Designing a minibinder against succinyl-CoA transferase Rv0802c

A helical phenylalanine, flanked by arginines along its own helix, marked the site on this target, the succinyl-CoA transferase Rv0802c from Propionibacteriaceae. The binder was a 71-residue miniprotein.

Target sequence, possibly one domain of the protein: MELAEIWPPDQLVITAGDLELKIISDDDLPDFVDLVLDGIHDPDFMPFGVPWTAAPRDDLPANFVRFVWARRSQTSVDEWTLPFAVRRNGELVGTQDIKGKQFMITRSASTGSWLGRRFHGNRIGTRMRQAVCAFAFDELGAVEITSGAFTDNAPSLGVSRNVGYQPNGLQRTVRNGVAADHQLLRLIPQTFNRGDPLTVRGAEAVRRFLKIEE

Starting binder sequence: QDFFFDDPDPRLYLFMLQLLLRSLQRELRELLKELPRTPSPEIRKEIRKTKKQIRNVQREIEDVRRQNGIQ

Predicted starting complex, target first:
């Protein structure tokens, strides 16, 4: 029995133009570590709610790997994450996920992502978000997709605007011990600006595995 | 760009905070060992920064546990 028969997400492939989205595998981890150490964001700006990139450099590689494994191990029908490695022409550029909680009841999914800093400003963030949102609407049957970003995260808010997310309220939260505003965002099919046409392989097996029904 | 923002599993969020906390505590121990060997304003500044980061992360762990009914 092959791993992809045991864990069908491992055979899922989404292709959108020159982008390929596949579930993060252990073979991707050295490339991810290199990308994290090369830099994700300006060190003077913390885009993440957990400031994980502020860990000492010696700790970042194992911390990232442990997070990938923890997220993989905690996926279930009731609460799942499909975390994609995003490659452009074979080069790892970042990660894009789609998450569901009580998805068969809510039909609501959520997204999170980051790009290596050297890939910013090339529309890759917009395109990878468009790809995963199209997948969630067309293959998983989502009726809405949510996201969020700190109000001072202009690049992330720009991506969300370009994809067609709409403001969905503000949430007061804490970032590095200081109050911060988090912009909540909601995407529906009617406001979704589609990107590259998708080719999806392995979606039926993922739907069966996550017990997603029409 | 957000790594986990949309309705995150609080246990996974706590896991990430705990990884960060352990890393910062290890860093503080190394800085405290270095201080008597190479006393400098730069090392003292880094110690104060690291202590502040530890307090912030500990406070956030406590807040997340309380908000979600986790011990």
């Amino acid at each position: 029995m092959e791993l992809a028969e045991i864990w069908p997400p491992d055979q899922l492939v989404i292709t959108a133009g020159d982008l390929e989205l596949k579930i993060i595998s252990d073979d991707d981890l050295p490339d991810f570590v290199d990308l994290v150490l090369d830099g994700i964001h300006d060190p003077d700006f913390m885009p993440f709610g957990v400031p994980w990139t502020a860990a000492p450099r010696d700790d970042l590689p194992a911390n990232f790997v442990r997070f990938v494994w923890a997220r993989r191990s905690q996926t279930s029908v009731d609460e799942w994450t499909l975390p994609f490695a995003v490659r452009r022409n074979g080069e790892l550029v970042g990660t894009q996920d789609i998450k569901g909680k009580q998805f068969m009841i809510t039909r609501s999914a959520s997204t999170g992502s980051w790009l290596g800093r050297r890939f910013h400003g090339n529309r890759i963030g917009t395109r990878m978000r468009q790809a995963v949102c199209a997948f969630a609407f067309d293959e998983l049957g989502a009726v809405e997709i949510t996201s969020g970003a700190f109000t001072d995260n202009a690049p992330s808010l720009g991506v969300s605007r370009n994809v067609g997310y709409q403001p969905n309220g503000l949430q007061r939260t804490v970032r590095n011990g200081v109050a911060a505003d988090h912009q909540l965002l909601r995407l529906i099919p009617q406001t979704f600006n589609r990107g590259d046409p998708l080719t999806v392989r392995g979606a039926e097996a993922v739907r069966r595995f996550l017990k997603i029904e029409e | 760009q957000d790594f986990f923002f949309d309705d995150p599993d609080p246990r996974l969020y706590l896991f990430m905070l705990q990884l960060l906390l352990r890393s910062l505590q290890r860093e503080l121990r190394e800085l405290l060992k270095e201080l008597p060997r190479t006393p400098s304003p730069e090392i003292r500044k880094e110690i104060r920064k690291t202590k502040k980061q530890i307090r912030n992360v500990q406070r956030e762990i406590e807040d997340v546990r309380r908000q979600n009914g986790i011990q």

That phenylalanine was the target's F67. The binder's first helix lay across it, its N-terminal loop reached the target's strands, and its second helix touched a target loop. All structures and effects here were computed, not measured in experiments. Each step altered the running best, initially the starting design. Replacements always name binder residues, and the partners they touched belong to the target.

Step 1 combined F5M in the N-terminal loop with L19A in the first helix. F5 had only grazed F48 and G49, while L19 had packed against N63 and R66. The variant was predicted to lose affinity and was dropped. The binder shifted, M5 settled against F67 and G112, and A19 barely reached N63. Lost helix packing may have been the cost, though the replacements were not tested separately.

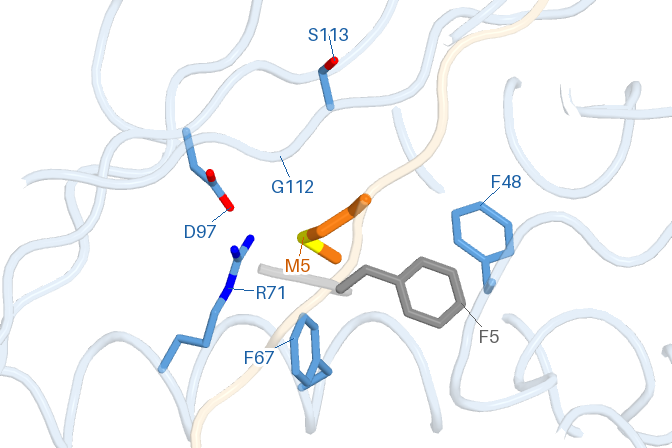
F5M near target F48, F67 and G112, with the old binder overlaid on the new pose, the old side chain gray, the new orange and target residues blue. The close-ups each come from a single predicted structure, whose polar contacts are dashed; some don't hold up in repeat predictions, and the text doesn't count them.

Step 2 made two loop replacements, F3I and D6S. F3 had packed against F48, F67, T95 and W114, and D6 had hydrogen-bonded to S110, S147 and G148. The modelled interface became neither stronger nor weaker, so the running best stayed. I3 merely brushed G112, and S6 had no steady partner. These loop contacts apparently mattered less than their appearance suggested.

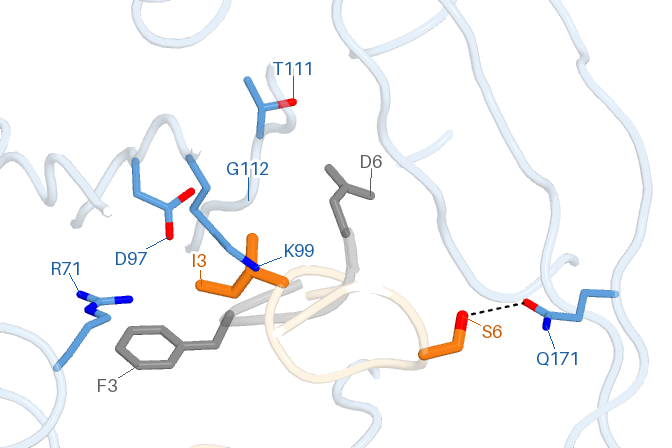
F3I and D6S near target K99, T111 and G112, with the old binder overlaid on the new pose.

Step 3 paired L17V in the first helix with N56Y in the second. L17 had touched V50, and N56 had packed against N176 and G177 while hydrogen-bonding to the N176 backbone. This binder was expected to bind far less avidly than the running best and was discarded. V17 still touched V50, and Y56 kept both neighbors but bonded to the G177 backbone instead. The loop may suit a compact amide, although valine's poor helix propensity could also have contributed.

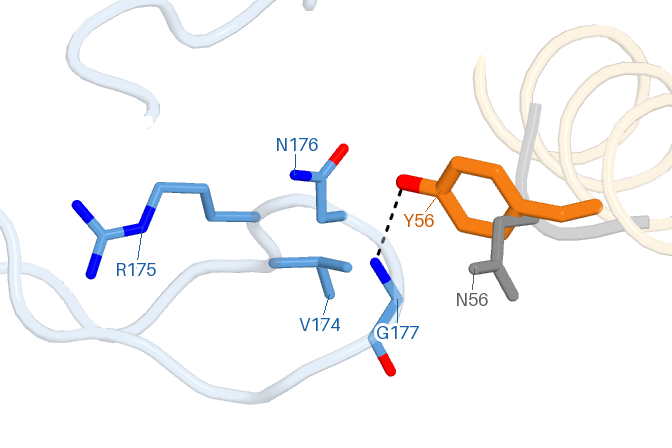
N56Y beside target V174, N176 and G177.

Step 4 tried Q1S at the N-terminus, where glutamine had loosely touched a patch including P47, W114 and R129. With Q1S included, the binder was predicted to track the running best closely, and it was not kept. Serine brushed a smaller part of that patch, suggesting that the glutamine had supplied little grip.

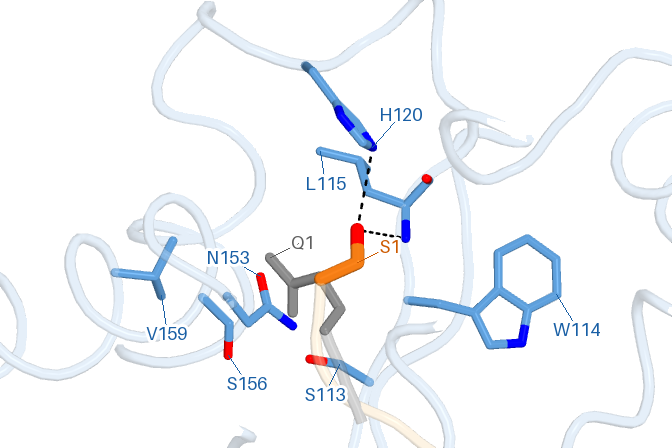
Q1S near target S113, W114, N153 and S156.

Step 5 tried D2E. The loop residue D2 had packed against A149 and shared a backbone hydrogen bond with S113. The variant kept its predicted affinity, leaving the running best unchanged. In a shifted pose, E2 met H120 and P155 and bonded backbone to backbone with S156, while the binder's F3 left F48. The loop seemed able to adopt comparable alternative arrangements.

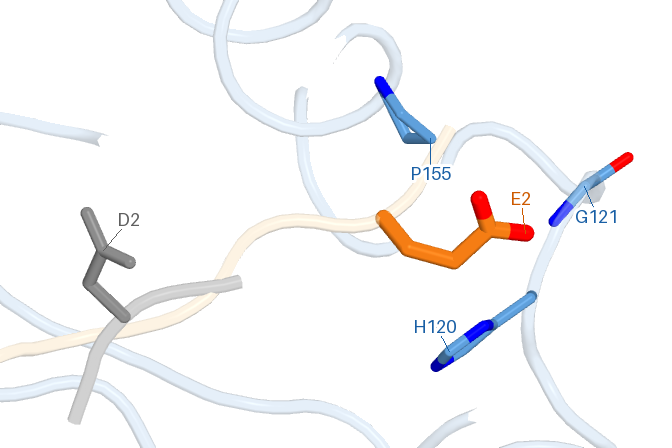
D2E near target H120, G121 and P155, with the old binder overlaid on the new pose.

Step 6 combined L19Y and N56T, replacing the leucine that lay against N63 and R66 and the asparagine bonded to N176. The computed interface became much weaker, and the pair was rejected. Y19 retained only R66, T56 touched N176 without the hydrogen bond, and the binder's L12 lost F67. Both replacements of N56 had thus removed the same bond, which suggested it was useful, but neither had been tested alone.

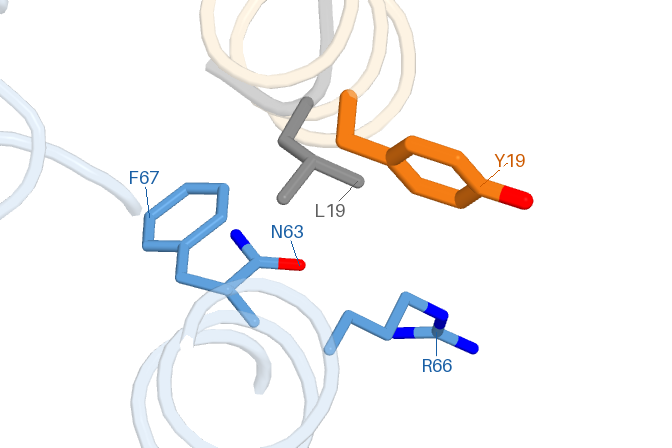
L19Y beside target N63, R66 and F67.

Step 7 tried D7E at a loop position with no steady target contact. The binder was expected to bind more avidly than the running best, and took its place. E7 lightly touched F67, R71 and K99, and the binder's F15 gained packing against F67. The longer side chain may have brought its negative charge nearer those basic residues, but such faint contacts did not fully explain the gain.

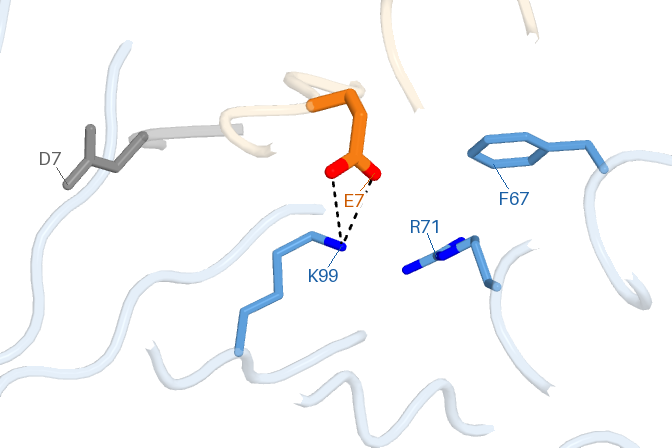
D7E near target F67, R71 and K99, with the old binder overlaid on the new pose.

Step 8 made M16F and R26K in the first helix. M16 had nestled against V50, W52 and F67, and R26 had formed a salt bridge with D59. With these included, the binder was predicted to underperform the running best, so neither was kept. K26 preserved the bridge, while F16 exchanged W52 for R71, and contact with F67 passed from the binder's F15 to its L19. A rigid ring may have fitted less well than a flexible chain, though lysine could have shared the blame.

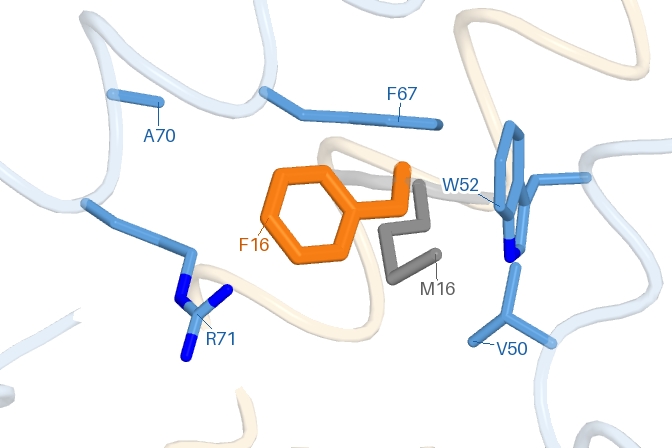
M16F among target V50, W52, F67 and R71.

Step 9 introduced D2N and D9N in the loop. D2 by now barely touched W114, and D9 lay against the similarly charged E79. The variant gained predicted affinity and became the running best. N9 stayed against E79, N2 brushed a broad patch including H41 and W114, and the binder's D6 gained a backbone hydrogen bond to K99. Relief of repulsion at E79 was a plausible cause, but the contribution of D2N could not be separated.

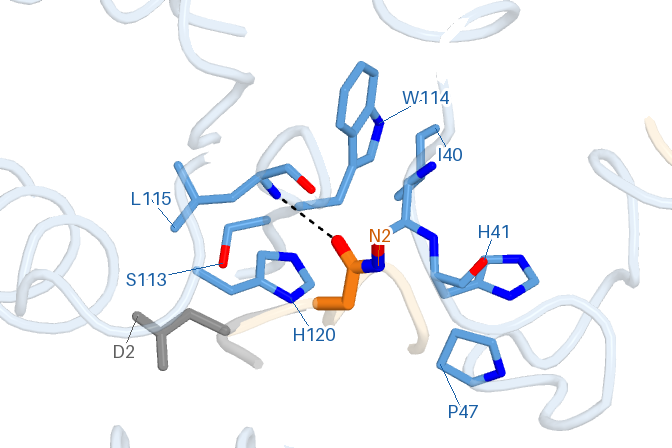
D2N near target H41, P47, S113 and W114.

Step 10 tried S23D in the first helix, where serine had touched D59 and hydrogen-bonded to N63. The modelled interface became much weaker, and the serine stayed. D23 kept the bond to N63 and added packing against P56, but placed its carboxylate close to that of D59. Repulsion between the acids probably outweighed the added contact.

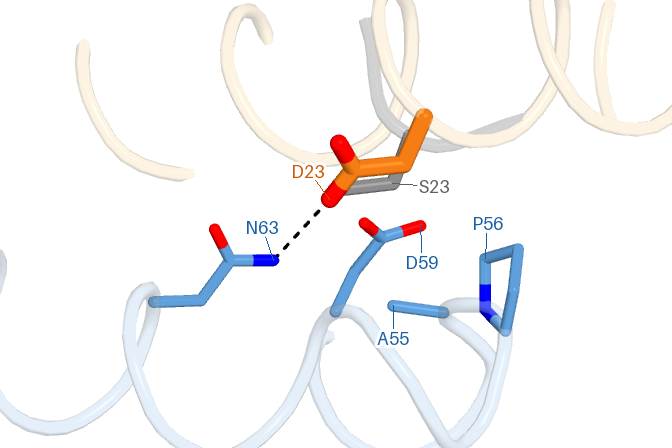
S23D beside target P56, D59 and N63.

Step 11 paired P8V in the loop with R26Y in the first helix. P8 had rested on K99, and R26 had bridged to D59. This binder was expected to bind far less avidly than the running best and was set aside. Neither new residue found a steady partner, the pose shifted, and the binder's D6 lost its bond to K99. Losing the salt bridge, the proline's restraint on the loop, or both could account for this.

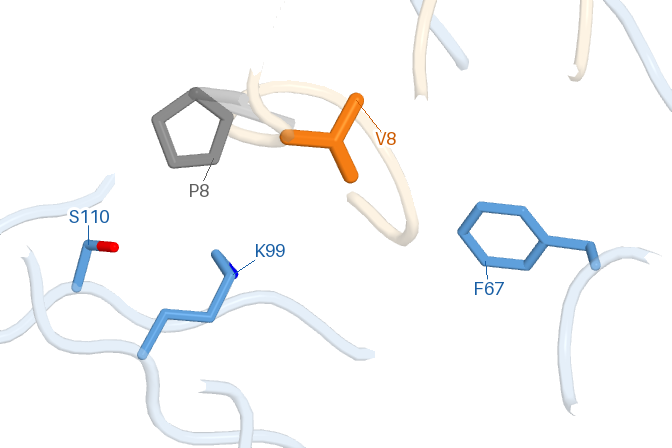
P8V near target F67, K99 and S110.

Step 12 combined F4W in the loop with L20D in the first helix. F4 had shared a backbone hydrogen bond with S113, and L20 had packed against P51 and A55. With both included, the binder was predicted to fall far short of the running best, and it was dropped. W4 kept its bond and added another to the G148 backbone, whereas D20 barely touched the leucine's partners. A charge facing that nonpolar patch was the likelier culprit, though it was not isolated.

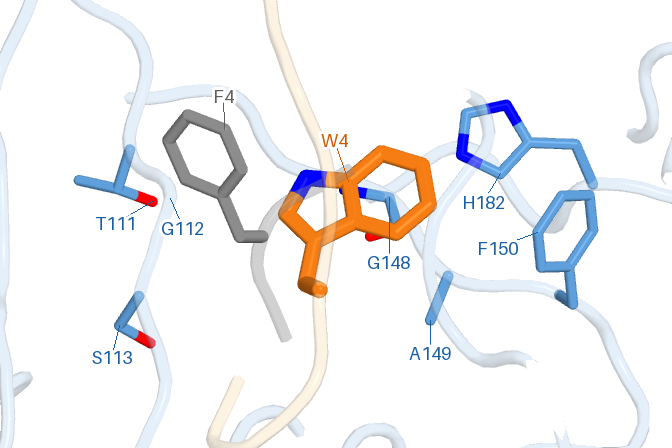
F4W near target G112, S113 and G148.

Step 13 returned to Q1S, now that Q1 packed against H120 and V159 and bonded through its backbone to P155. The variant kept its predicted affinity and was not adopted. S1 only skimmed that region, while the binder's L12 regained F67 and its D6 lost the K99 bond. Again, the terminal side chain seemed to matter little.

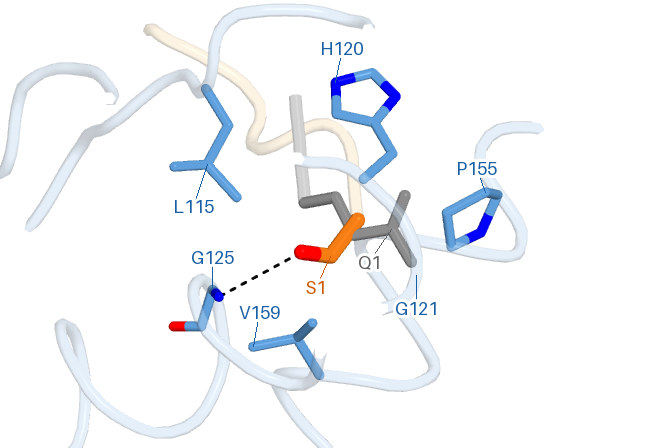
Q1S near target H120, P155 and V159.

Step 14 tried F3D, with F3 now only loosely touching F48, W114 and nearby residues. The computed interface was about as strong as before, so the running best stood. D3 formed a salt bridge with R129 and hydrogen bonds to S113, S147 and S156. The cost of stripping water from a carboxylate may have offset these new bonds.

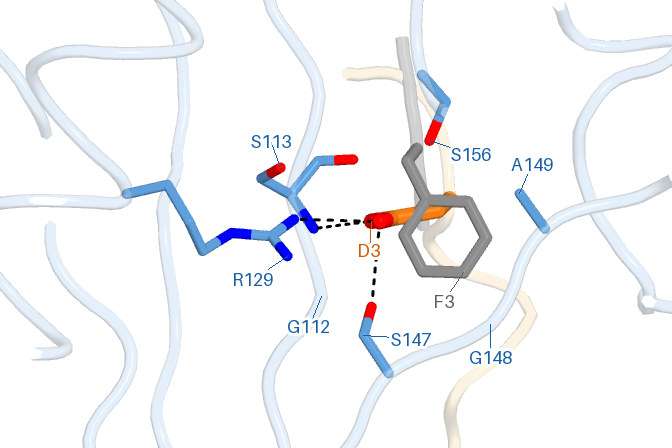
F3D among target S113, R129, S147 and S156.

Step 15 made M16Q and E27Y in the first helix. M16 had touched V50, W52 and F67, and E27 had lain against P56. The binder was expected to bind more avidly than the running best, and both replacements were carried forward. Each new residue kept its predecessor's partners, and the binder's L12 regained F67. Glutamine resembles methionine in reach and flexibility, while tyrosine may have packed better on proline and removed an acid from the vicinity of D59. Neither could be credited alone.

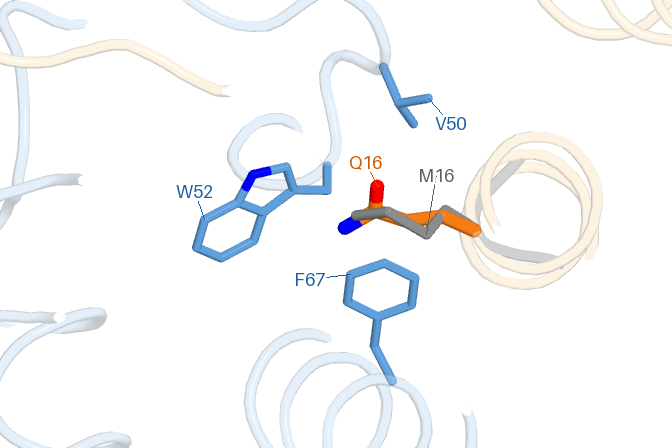
M16Q beside target V50, W52 and F67.

Step 16 tried F3Y. F3 now packed against I40, H41, P47, F48 and W114, with its backbone bonded to N153 and S156. With F3Y included, the binder was predicted to track the running best closely, and phenylalanine stayed. Y3 made only glancing contacts, and the binder's N9 lost a hydrogen bond to E79. As with isoleucine and aspartate, the position seemed tolerant, perhaps because the loop could rearrange.

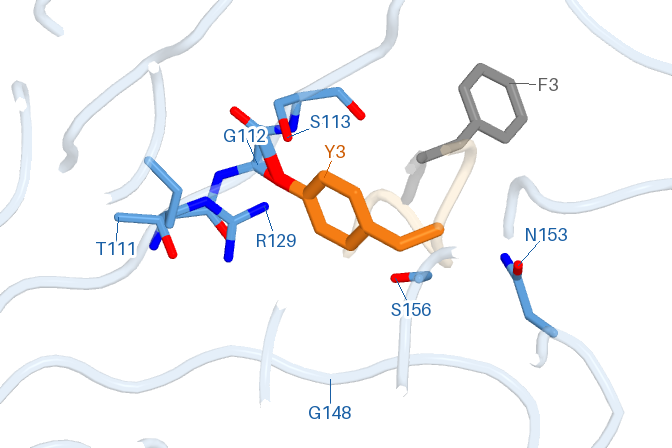
F3Y near target S113, N153 and S156.

The best design overall came from step 15 and carried D2N, D7E, D9N, M16Q and E27Y. Its predicted binding was far better than the start's, and its interface was modelled with confidence.

Final binder sequence: QNFFFDEPNPRLYLFQLQLLLRSLQRYLRELLKELPRTPSPEIRKEIRKTKKQIRNVQREIEDVRRQNGIQ

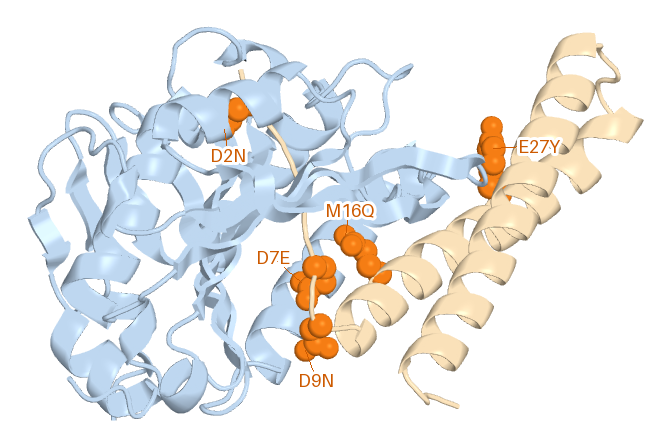
The whole final complex, with the target pale blue, the binder pale orange and side chains differing from the start as orange spheres.

The predictions favored a binder helix that covered the target's F67 with hydrophobic L12 and F15 and a flexible, unbranched residue at position 16. Leucines at binder positions 19 and 20 suited N63 and R66, and P51 and A55, respectively. Around the target's D59 and P56, they favored a small neutral hydrogen-bonding residue at 23, arginine at 26 and tyrosine at 27. Elsewhere the binder did best with glutamate at 7, proline at 8, a neutral amide at 9 facing E79, and asparagine at 56 bonded to the N176 backbone. Of these preferences, only those at 7 and 23 were isolated by single replacements.

The clearest thing to avoid was an acid beside the target's D59. Paired replacements also cautioned against an acid facing E79 or the P51 patch, and against aromatic rings at binder positions 16, 19, 26 and 56. Binder positions 1 to 3 accepted varied side chains, and extra contacts there did not by themselves raise predicted affinity.